# Designing a minibinder against JamC

Our target is JamC from Archangiaceae, and the sequence we use may be just one domain of the protein.

Target sequence: MAKEQGEAGAATSTAGAPDTEAVRQWLVAYIADLLEFERSEVNTRMAFGRYGLDSTAAVALTGDLGNWLGCDIDPRALYEHKTIDALADFVTANHAKLRKPGT

Starting minibinder, 89 residues: SKKLRKEIRLRIFRKVARKYLREAREIGPRSVEAVAPIAEPAHEAVMRRMEEEEEEDDDDDDEELDRILFELFTKIQKLIKEMKKRRSQ

In silico complex, binder last:
Amino acid sequence: MAKEQGEAGAATSTAGAPDTEAVRQWLVAYIADLLEFERSEVNTRMAFGRYGLDSTAAVALTGDLGNWLGCDIDPRALYEHKTIDALADFVTANHAKLRKPGT
Amino acid sequence: SKKLRKEIRLRIFRKVARKYLREAREIGPRSVEAVAPIAEPAHEAVMRRMEEEEEEDDDDDDEELDRILFELFTKIQKLIKEMKKRRSQ
């Protein structure tokens, strides 16, 4: 009965490992909006550089993603994890290490 | 194509710069004063580079501009984070 797909009623999720699928969907939406593409035009296996995403996008994306997840993400992560799938896996697998103590 | 790539890059730059200026305005005028001097020269540098006629093999120049923008936006982001922290204390 735990459906936490909607954002109604919760401004900030409790601490816990984020769902990789949720991170992937967030990234698809973010990049689609940034490029003014439809979400169907965003391929999660295509390298960020092939979309024309540059360091400006990398700084903004990792900042906003980190704010959402409560962690600090180095913008250079897009250089090392060049696709939506790779970045989502990286952030999810390393969430505890990246988390900032906002306690 | 190279022309489409330039247009996308400029679009991204404008959106991100607007986003950070908007965030700075929501914090207060001191934040705007800290961010604007960084964002304006970055915009000028981008526009100057985009208006130069580069027919091909402009990847090396684009990489250097990209590196400069990385530094400038990282600086803006850190300033905004610090000013948000001061406001919530």
């Amino acid at each position: 009965m735990a459906k936490e797909q909607g954002e109604a009623g919760a401004a900030t999720s409790t601490a816990g490992a984020p769902d990789t699928e949720a991170v992937r969907q967030w990234l698809v939406a973010y990049i689609a909006d940034l490029l003014e593409f439809e979400r169907s035009e965003v391929n999660t296996r295509m390298a960020f550089g092939r979309y024309g995403l540059d360091s400006t996008a990398a700084v903004a994306l990792t900042g906003d993603l980190g704010n959402w997840l409560g962690c600090d993400i180095d913008p250079r992560a897009l250089y090392e994890h060049k696709t939506i799938d790779a970045l989502a896996d990286f952030v999810t697998a390393n969430h505890a290490k990246l988390r900032k103590p906002g306690t | 194509s190279k022309k489409l790539r330039k247009e996308i890059r400029l679009r991204i730059f404008r959106k991100v710069a607007r986003k950070y200026l908007r965030e700075a305005r929501e914090i207060g005028p001191r934040s705007v004063e800290a961010v604007a001097p960084i964002a304006e020269p970055a915009h000028e540098a981008v526009m100057r580079r985009m208006e130069e006629e580069e027919e091909e093999d402009d990847d090396d120049d684009d990489e250097e501009l990209d590196r400069i923008l990385f530094e400038l936006f990282t600086k803006i982001q850190k300033l905004i984070k610090e000013m948000k922290k001061r406001r919530s204390q």

The site combines helical residues of the target, including L34, L35, S55, T56, V59, A60 and D64, with loop residues such as E36, G52 and D54. The binder meets it with its first and third helices.

Every structure and outcome we discuss is a computed prediction, and none comes from an experiment. A script picks each substitution and applies it to the best design so far, the incumbent.

## Trial 1: T74→S

We begin on the binder's third helix with T74→S, where threonine only grazes the target's V59. The variant ranks level with the incumbent, so the starting design stays. Serine grazes V59 too, suggesting that the missing methyl group contributes little.

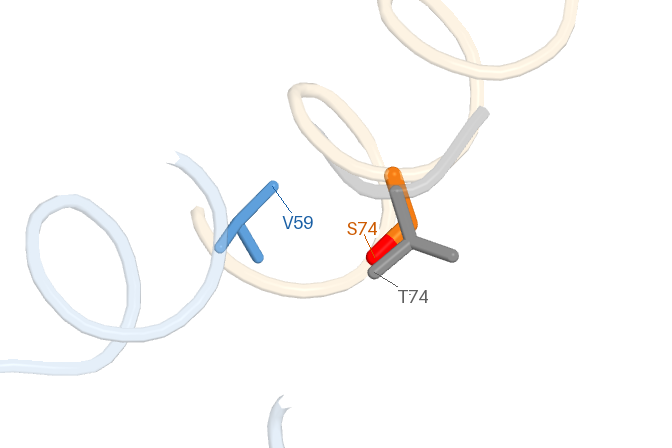
T74→S beside the target's V59, with the old side chain in gray, the new one in orange and target residues in blue. Here and below, any dashes link polar atoms that lie close in one sampled model; a bond that most other predictions lack is treated as absent in the text.

## Trial 2: I8→L

On the first helix, I8→L replaces an isoleucine that rests against the target's G52. The modelled interface is about as good as before, and we keep isoleucine. Leucine reaches the target's L35 and F37 instead, while binder R9 settles against G52 and binder I12 loses target T56. These shifts may simply cancel out.

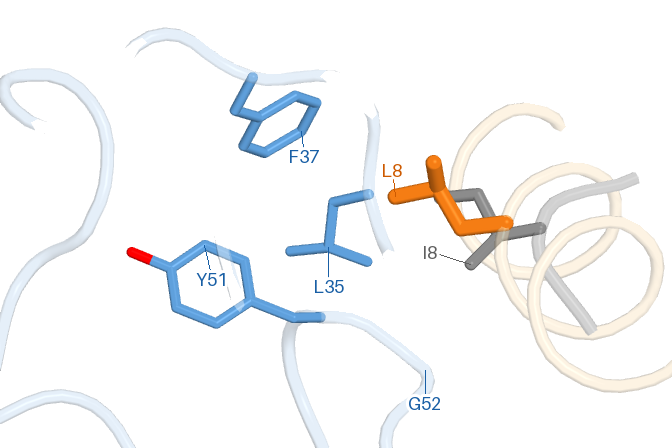
I8→L with target residues L35, F37, Y51 and G52.

## Trial 3: V16→H

Next is V16→H, at a first-helix valine nestled against the target's T56 and A60. This design ranks far lower and is discarded. It has no reliable predicted placement, so we can only infer that a large, polar ring fits poorly against those small side chains.

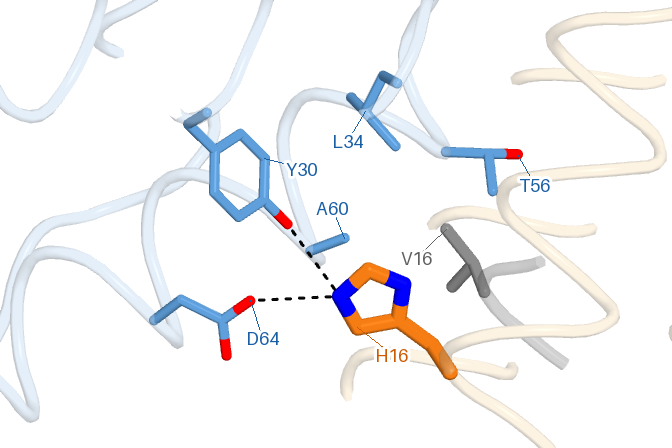
V16→H with target residues Y30, L34, T56, A60 and D64.

## Trial 4: I12→V

One turn earlier, I12→V shortens a side chain that touches the target's L35, L53, T56 and A57. In silico, the two designs perform about equally, and the incumbent stands. Valine holds T56 and A57 and trades L35 and L53 for L34, while binder I8 picks up L35. A smaller residue with the same branching near the backbone seems sufficient.

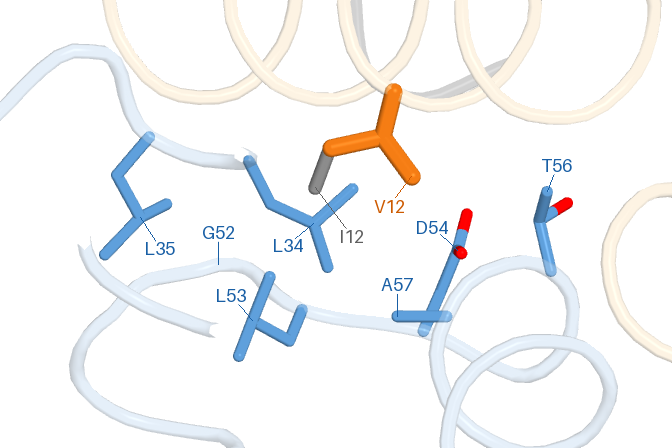
I12→V with target residues L34, L35, G52, L53, D54, T56 and A57.

## Trial 5: V16→Q

With V16→Q, a flexible amide replaces the valine lying on the target's T56 and A60. The variant scores far below the incumbent, and we drop it. Its position on the target is uncertain. Like histidine, glutamine probably brings too much length and polarity to a close, nonpolar contact.

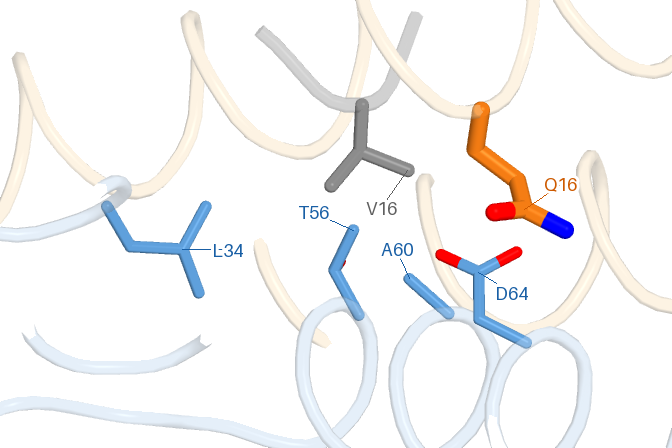
V16→Q with target residues L34, T56, A60 and D64.

## Trial 6: V16→A

Now V16→A trims that same contact with the target's T56 and A60 to a single methyl group. We expect a much weaker binder from this change, so valine stays. Again no dependable binding arrangement emerges. Alanine presumably leaves a gap, and the three replacements together suggest that both size and nonpolar character matter.

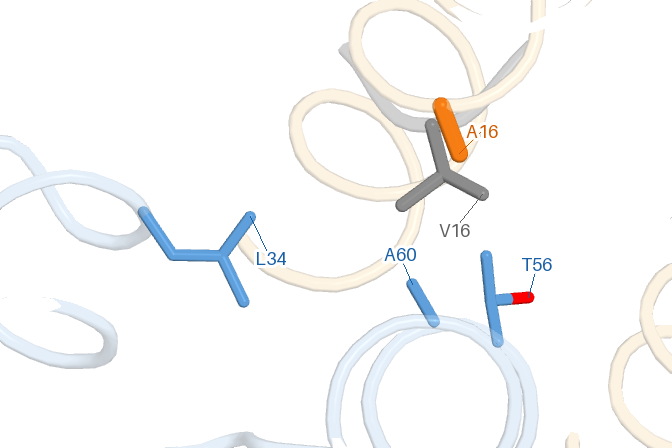
V16→A, overlaid on the earlier design's pose, with target residues L34, T56 and A60.

## Trial 7: K15→E

K15→E reverses a charge on the first helix. The lysine hydrogen-bonds to the backbone of target D33, lies along L34 and E36, and forms a salt bridge with E36. The modelled interface deteriorates sharply, and the substitution is rejected. Glutamate keeps none of those interactions and puts its negative charge near E36, likely turning attraction into repulsion.

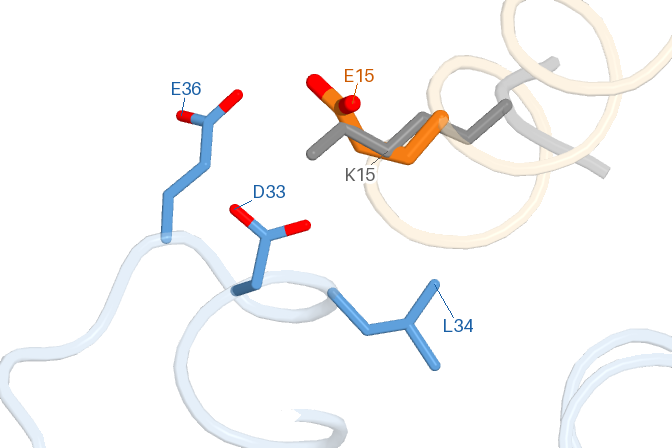
K15→E with target residues D33, L34 and E36.

## Trial 8: Y20→E

Further along this helix, Y20→E replaces a tyrosine that just brushes the target's V59 and A60. The variant badly underperforms in silico and is set aside. We get no trustworthy bound structure. With so little contact to lose, the added charge is a plausible cause, since the target's acidic D64 is nearby.

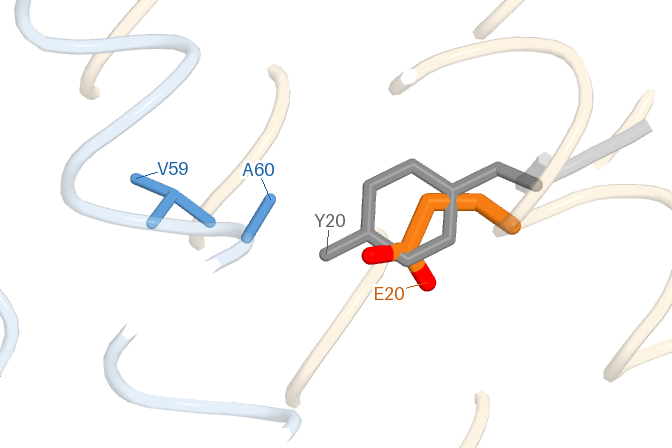
Y20→E with target residues V59 and A60.

## Trial 9: R11→K

R11→K exchanges one positive residue for another on the first helix. Arginine hydrogen-bonds to the backbone of target L35 and leans on E36. The ranking hardly moves, leaving the incumbent in place. Lysine gives up the hydrogen bond but stays against E36 and forms a salt bridge with it, perhaps an even trade. Elsewhere, binder K81 approaches the like-charged K100 of the target.

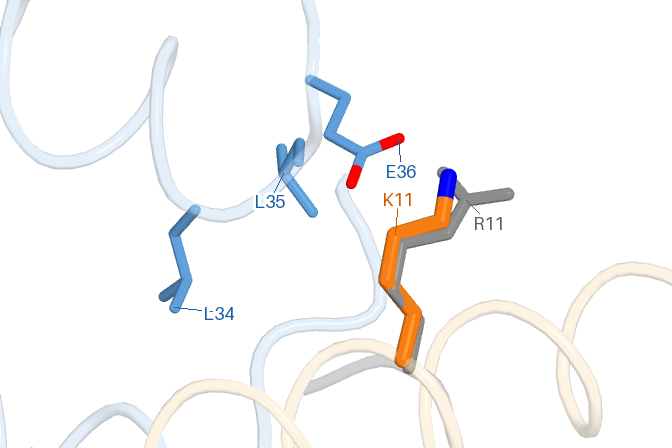
R11→K with target residues L34, L35 and E36.

## Trial 10: F70→A

On the third helix, F70→A removes a ring that sits among the target's S55, V59, P75 and R76. This design falls far below the incumbent in the ranking, so phenylalanine remains. The variant cannot be placed with confidence. A methyl group presumably cannot cover the broad surface that the ring buries.

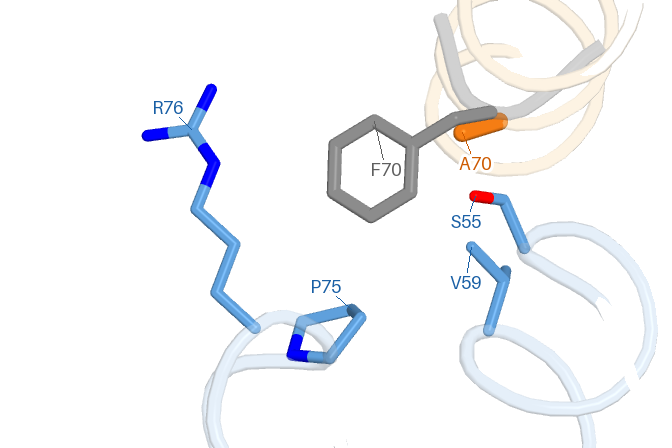
F70→A with target residues S55, V59, P75 and R76.

## Trial 11: R9→N

Back on the first helix, R9→N changes an arginine in only glancing contact with the target's D54. The variant outperforms the incumbent in silico and takes its place. Asparagine lightly touches G52 and D54, and binder K81 comes near target K100. These contacts do not explain the gain, though a compact polar residue may sit more easily beside this loop.

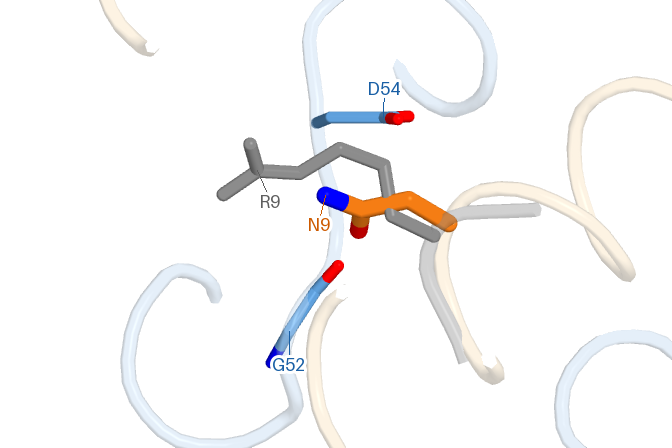
R9→N with target residues G52 and D54.

## Trial 12: I8→R

With N9 carried forward, we try I8→R. Isoleucine now only skims the target's L35, Y51 and G52. The design ranks lower and is not kept. Arginine lies against L35 and G52 and hydrogen-bonds to the backbone of Y51, while binder I12 loses target L53 and binder K81 leaves target K100. The disturbance at I12 might offset the new bond in this design, but the cause is unclear.

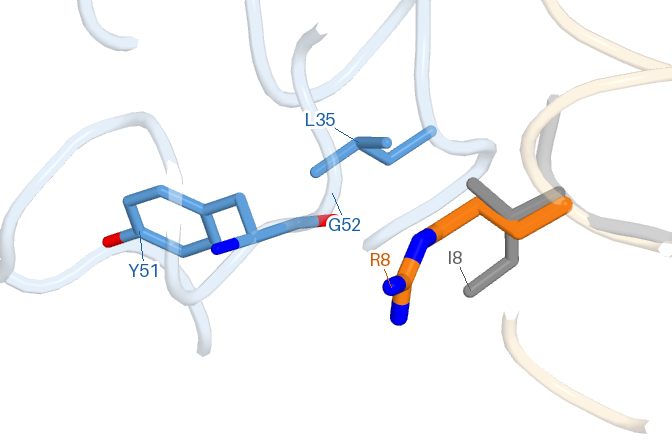
I8→R with target residues L35, Y51 and G52.

## Trial 13: K15→L

K15→L puts a hydrophobic side chain in place of the lysine that engages the target's D33 backbone, L34 and E36. It scores far below the incumbent, which we retain. No convincing complex is predicted. Leucine and glutamate both lack lysine's positive, hydrogen-donating tip, so losing that tip seems costly even without added repulsion.

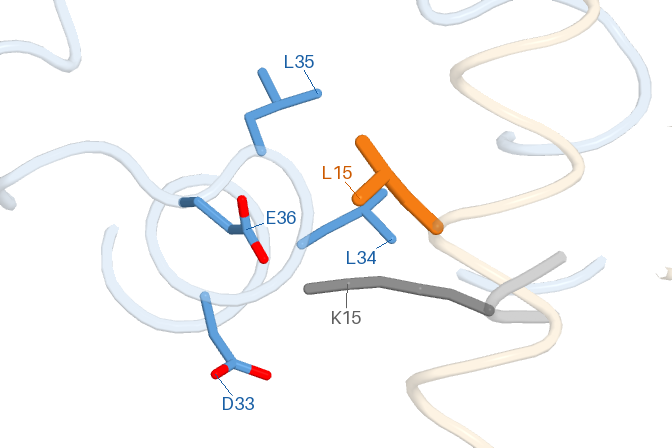
K15→L with target residues D33, L34, L35 and E36.

## Trial 14: I12→L

I12→L moves the branch point of a side chain that currently meets the target's L34, L35, L53, T56 and A57. The variant is expected to be a far weaker binder, and isoleucine stays. Its docking is uncertain. Leucine is the same size as isoleucine, yet the smaller valine is tolerated, so this patch probably selects for branching at the beta carbon.

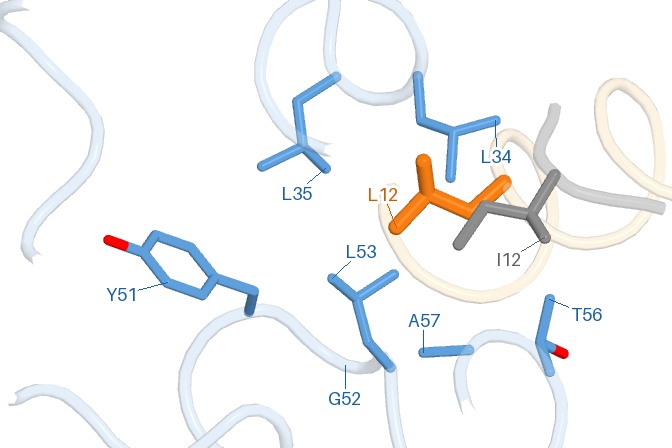
I12→L with target residues L34, L35, Y51, G52, L53, T56 and A57.

## Trial 15: N9→Y

In N9→Y, an aromatic ring replaces the asparagine that brushes the target's G52 and D54. The ranking drops steeply, so we keep asparagine. Tyrosine makes only faint contact with D54, which hardly explains the drop. Since asparagine ranks above both arginine and tyrosine, bulk may be unwelcome here.

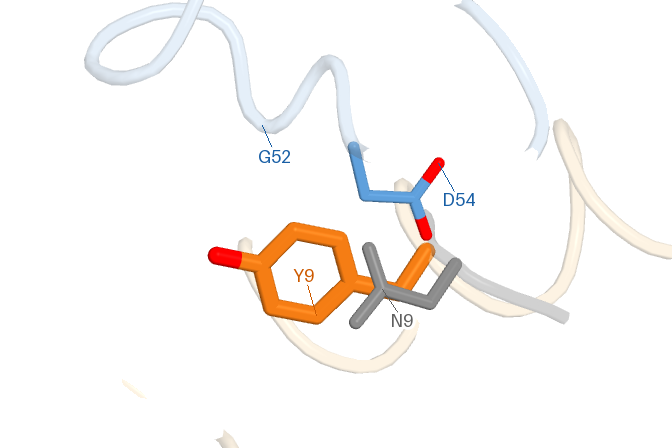
N9→Y with target residues G52 and D54.

## Trial 16: P41→L

We move to the second helix for P41→L, where proline has no consistent contact with the target. The modelled interface improves, and this becomes the incumbent. Leucine makes no lasting contact either, while binder I12 loses target L34 and L35, and binder K81 moves away from target K100. The contacts offer no clear explanation. Proline lacks a backbone hydrogen-bond donor, so replacing it may steady the binder's own helix.

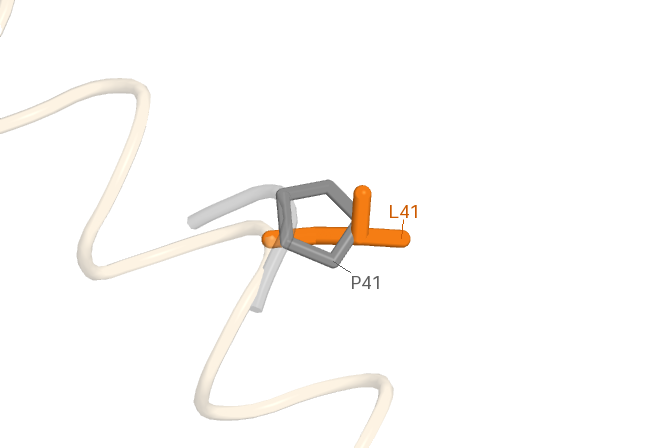
P41→L, with no target residue close enough to be drawn.

## Trial 17: E23→D

Working from the design with N9 and L41, E23→D shortens a first-helix glutamate that lies near the target's like-charged D64. The variant scores about the same, and glutamate is retained. Aspartate has no persistent target contact, and binder I12 regains target L35. Since the ranking holds, the nearby like charges apparently cost little.

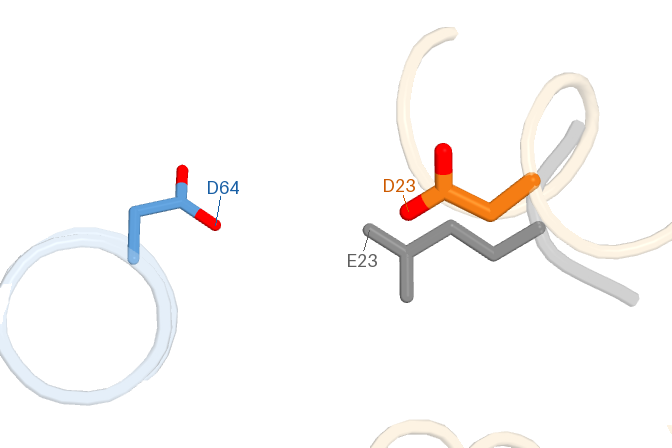
E23→D with target residue D64.

## Trial 18: Y20→R

Y20→R places a positive charge where tyrosine lightly touches the target's V59 and A60. This design ranks higher, and we adopt it. Arginine forms a salt bridge with target D64, while binder I12 gains target L34 and loses T56. Charge complementarity is the likely reason, and it also fits the large loss with glutamate at this position.

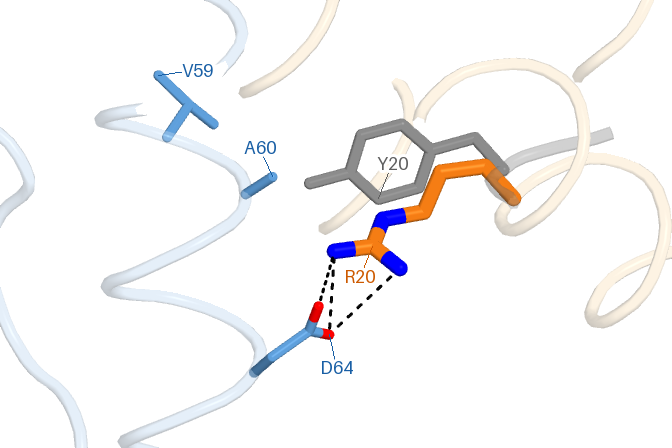
Y20→R with target residues V59, A60 and D64.

## Trial 19: I8→R

We try I8→R on an incumbent carrying N9, R20 and L41, where isoleucine just grazes the target's L35. The two perform about equally in silico, so isoleucine stays. Arginine again meets L35 and hydrogen-bonds to the backbone of Y51, this time with no contacts lost elsewhere. Its effect seems to depend on the surrounding design, and in neither setting does the extra bond bring a gain.

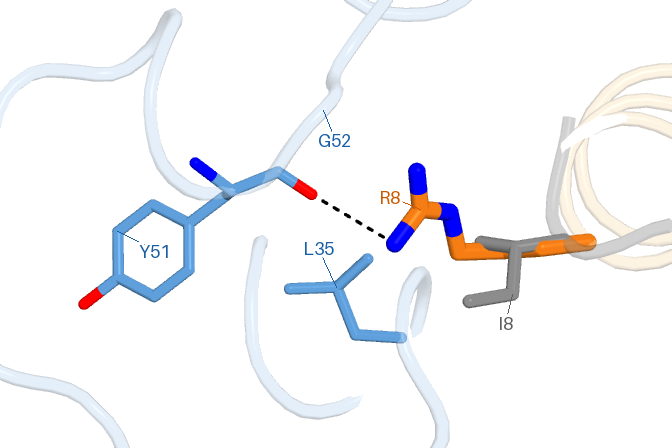
I8→R with target residues L35, Y51 and G52.

## The resulting design

The best design carries R9→N, Y20→R and P41→L. It ranks far above the start, and its interface is predicted with confidence.

Final sequence: SKKLRKEINLRIFRKVARKRLREAREIGPRSVEAVAPIAELAHEAVMRRMEEEEEEDDDDDDEELDRILFELFTKIQKLIKEMKKRRSQ

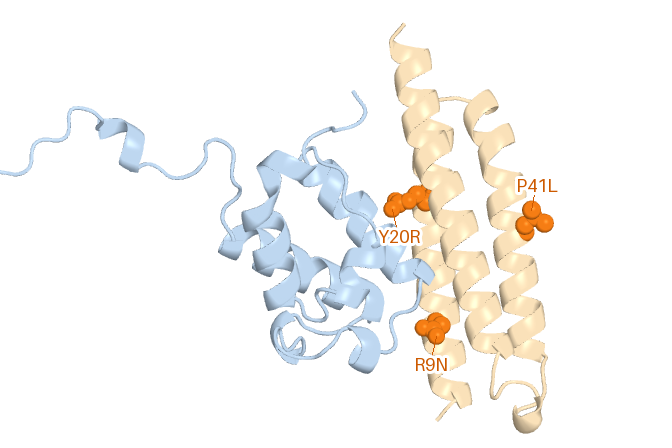
The whole final complex, with the target in pale blue, the binder in pale orange and side chains that differ from the start as orange spheres.

## What JamC wants from a binder

The predictions favor a closely fitted nonpolar core. On the binder's first helix, that means isoleucine or valine at position 12, near target L34 and A57, and valine at 16, against T56 and A60. On the third helix, they favor the large ring of F70 over alanine among target S55, V59, P75 and R76.

Around that core, they favor positive side chains facing the target's acids: lysine at 15 and arginine or lysine at 11 for E36, and arginine at 20 for D64. Away from the core, compact asparagine is preferred at 9, and leucine over proline at 41.

Other modelled contacts persist but are untested by substitution. Binder K19 and K81 form salt bridges with target D64 and D72. Binder F73 lies against target T56 and V59, while binder D66 and Q77 hydrogen-bond to target S55 and the V59 backbone, respectively.

Conservative changes at binder positions 8, 23 and 74 make little predicted difference. The predictions argue against leucine at 12, a smaller or a larger polar residue at 16, loss of the positive charge at 15, glutamate at 20 and tyrosine at 9.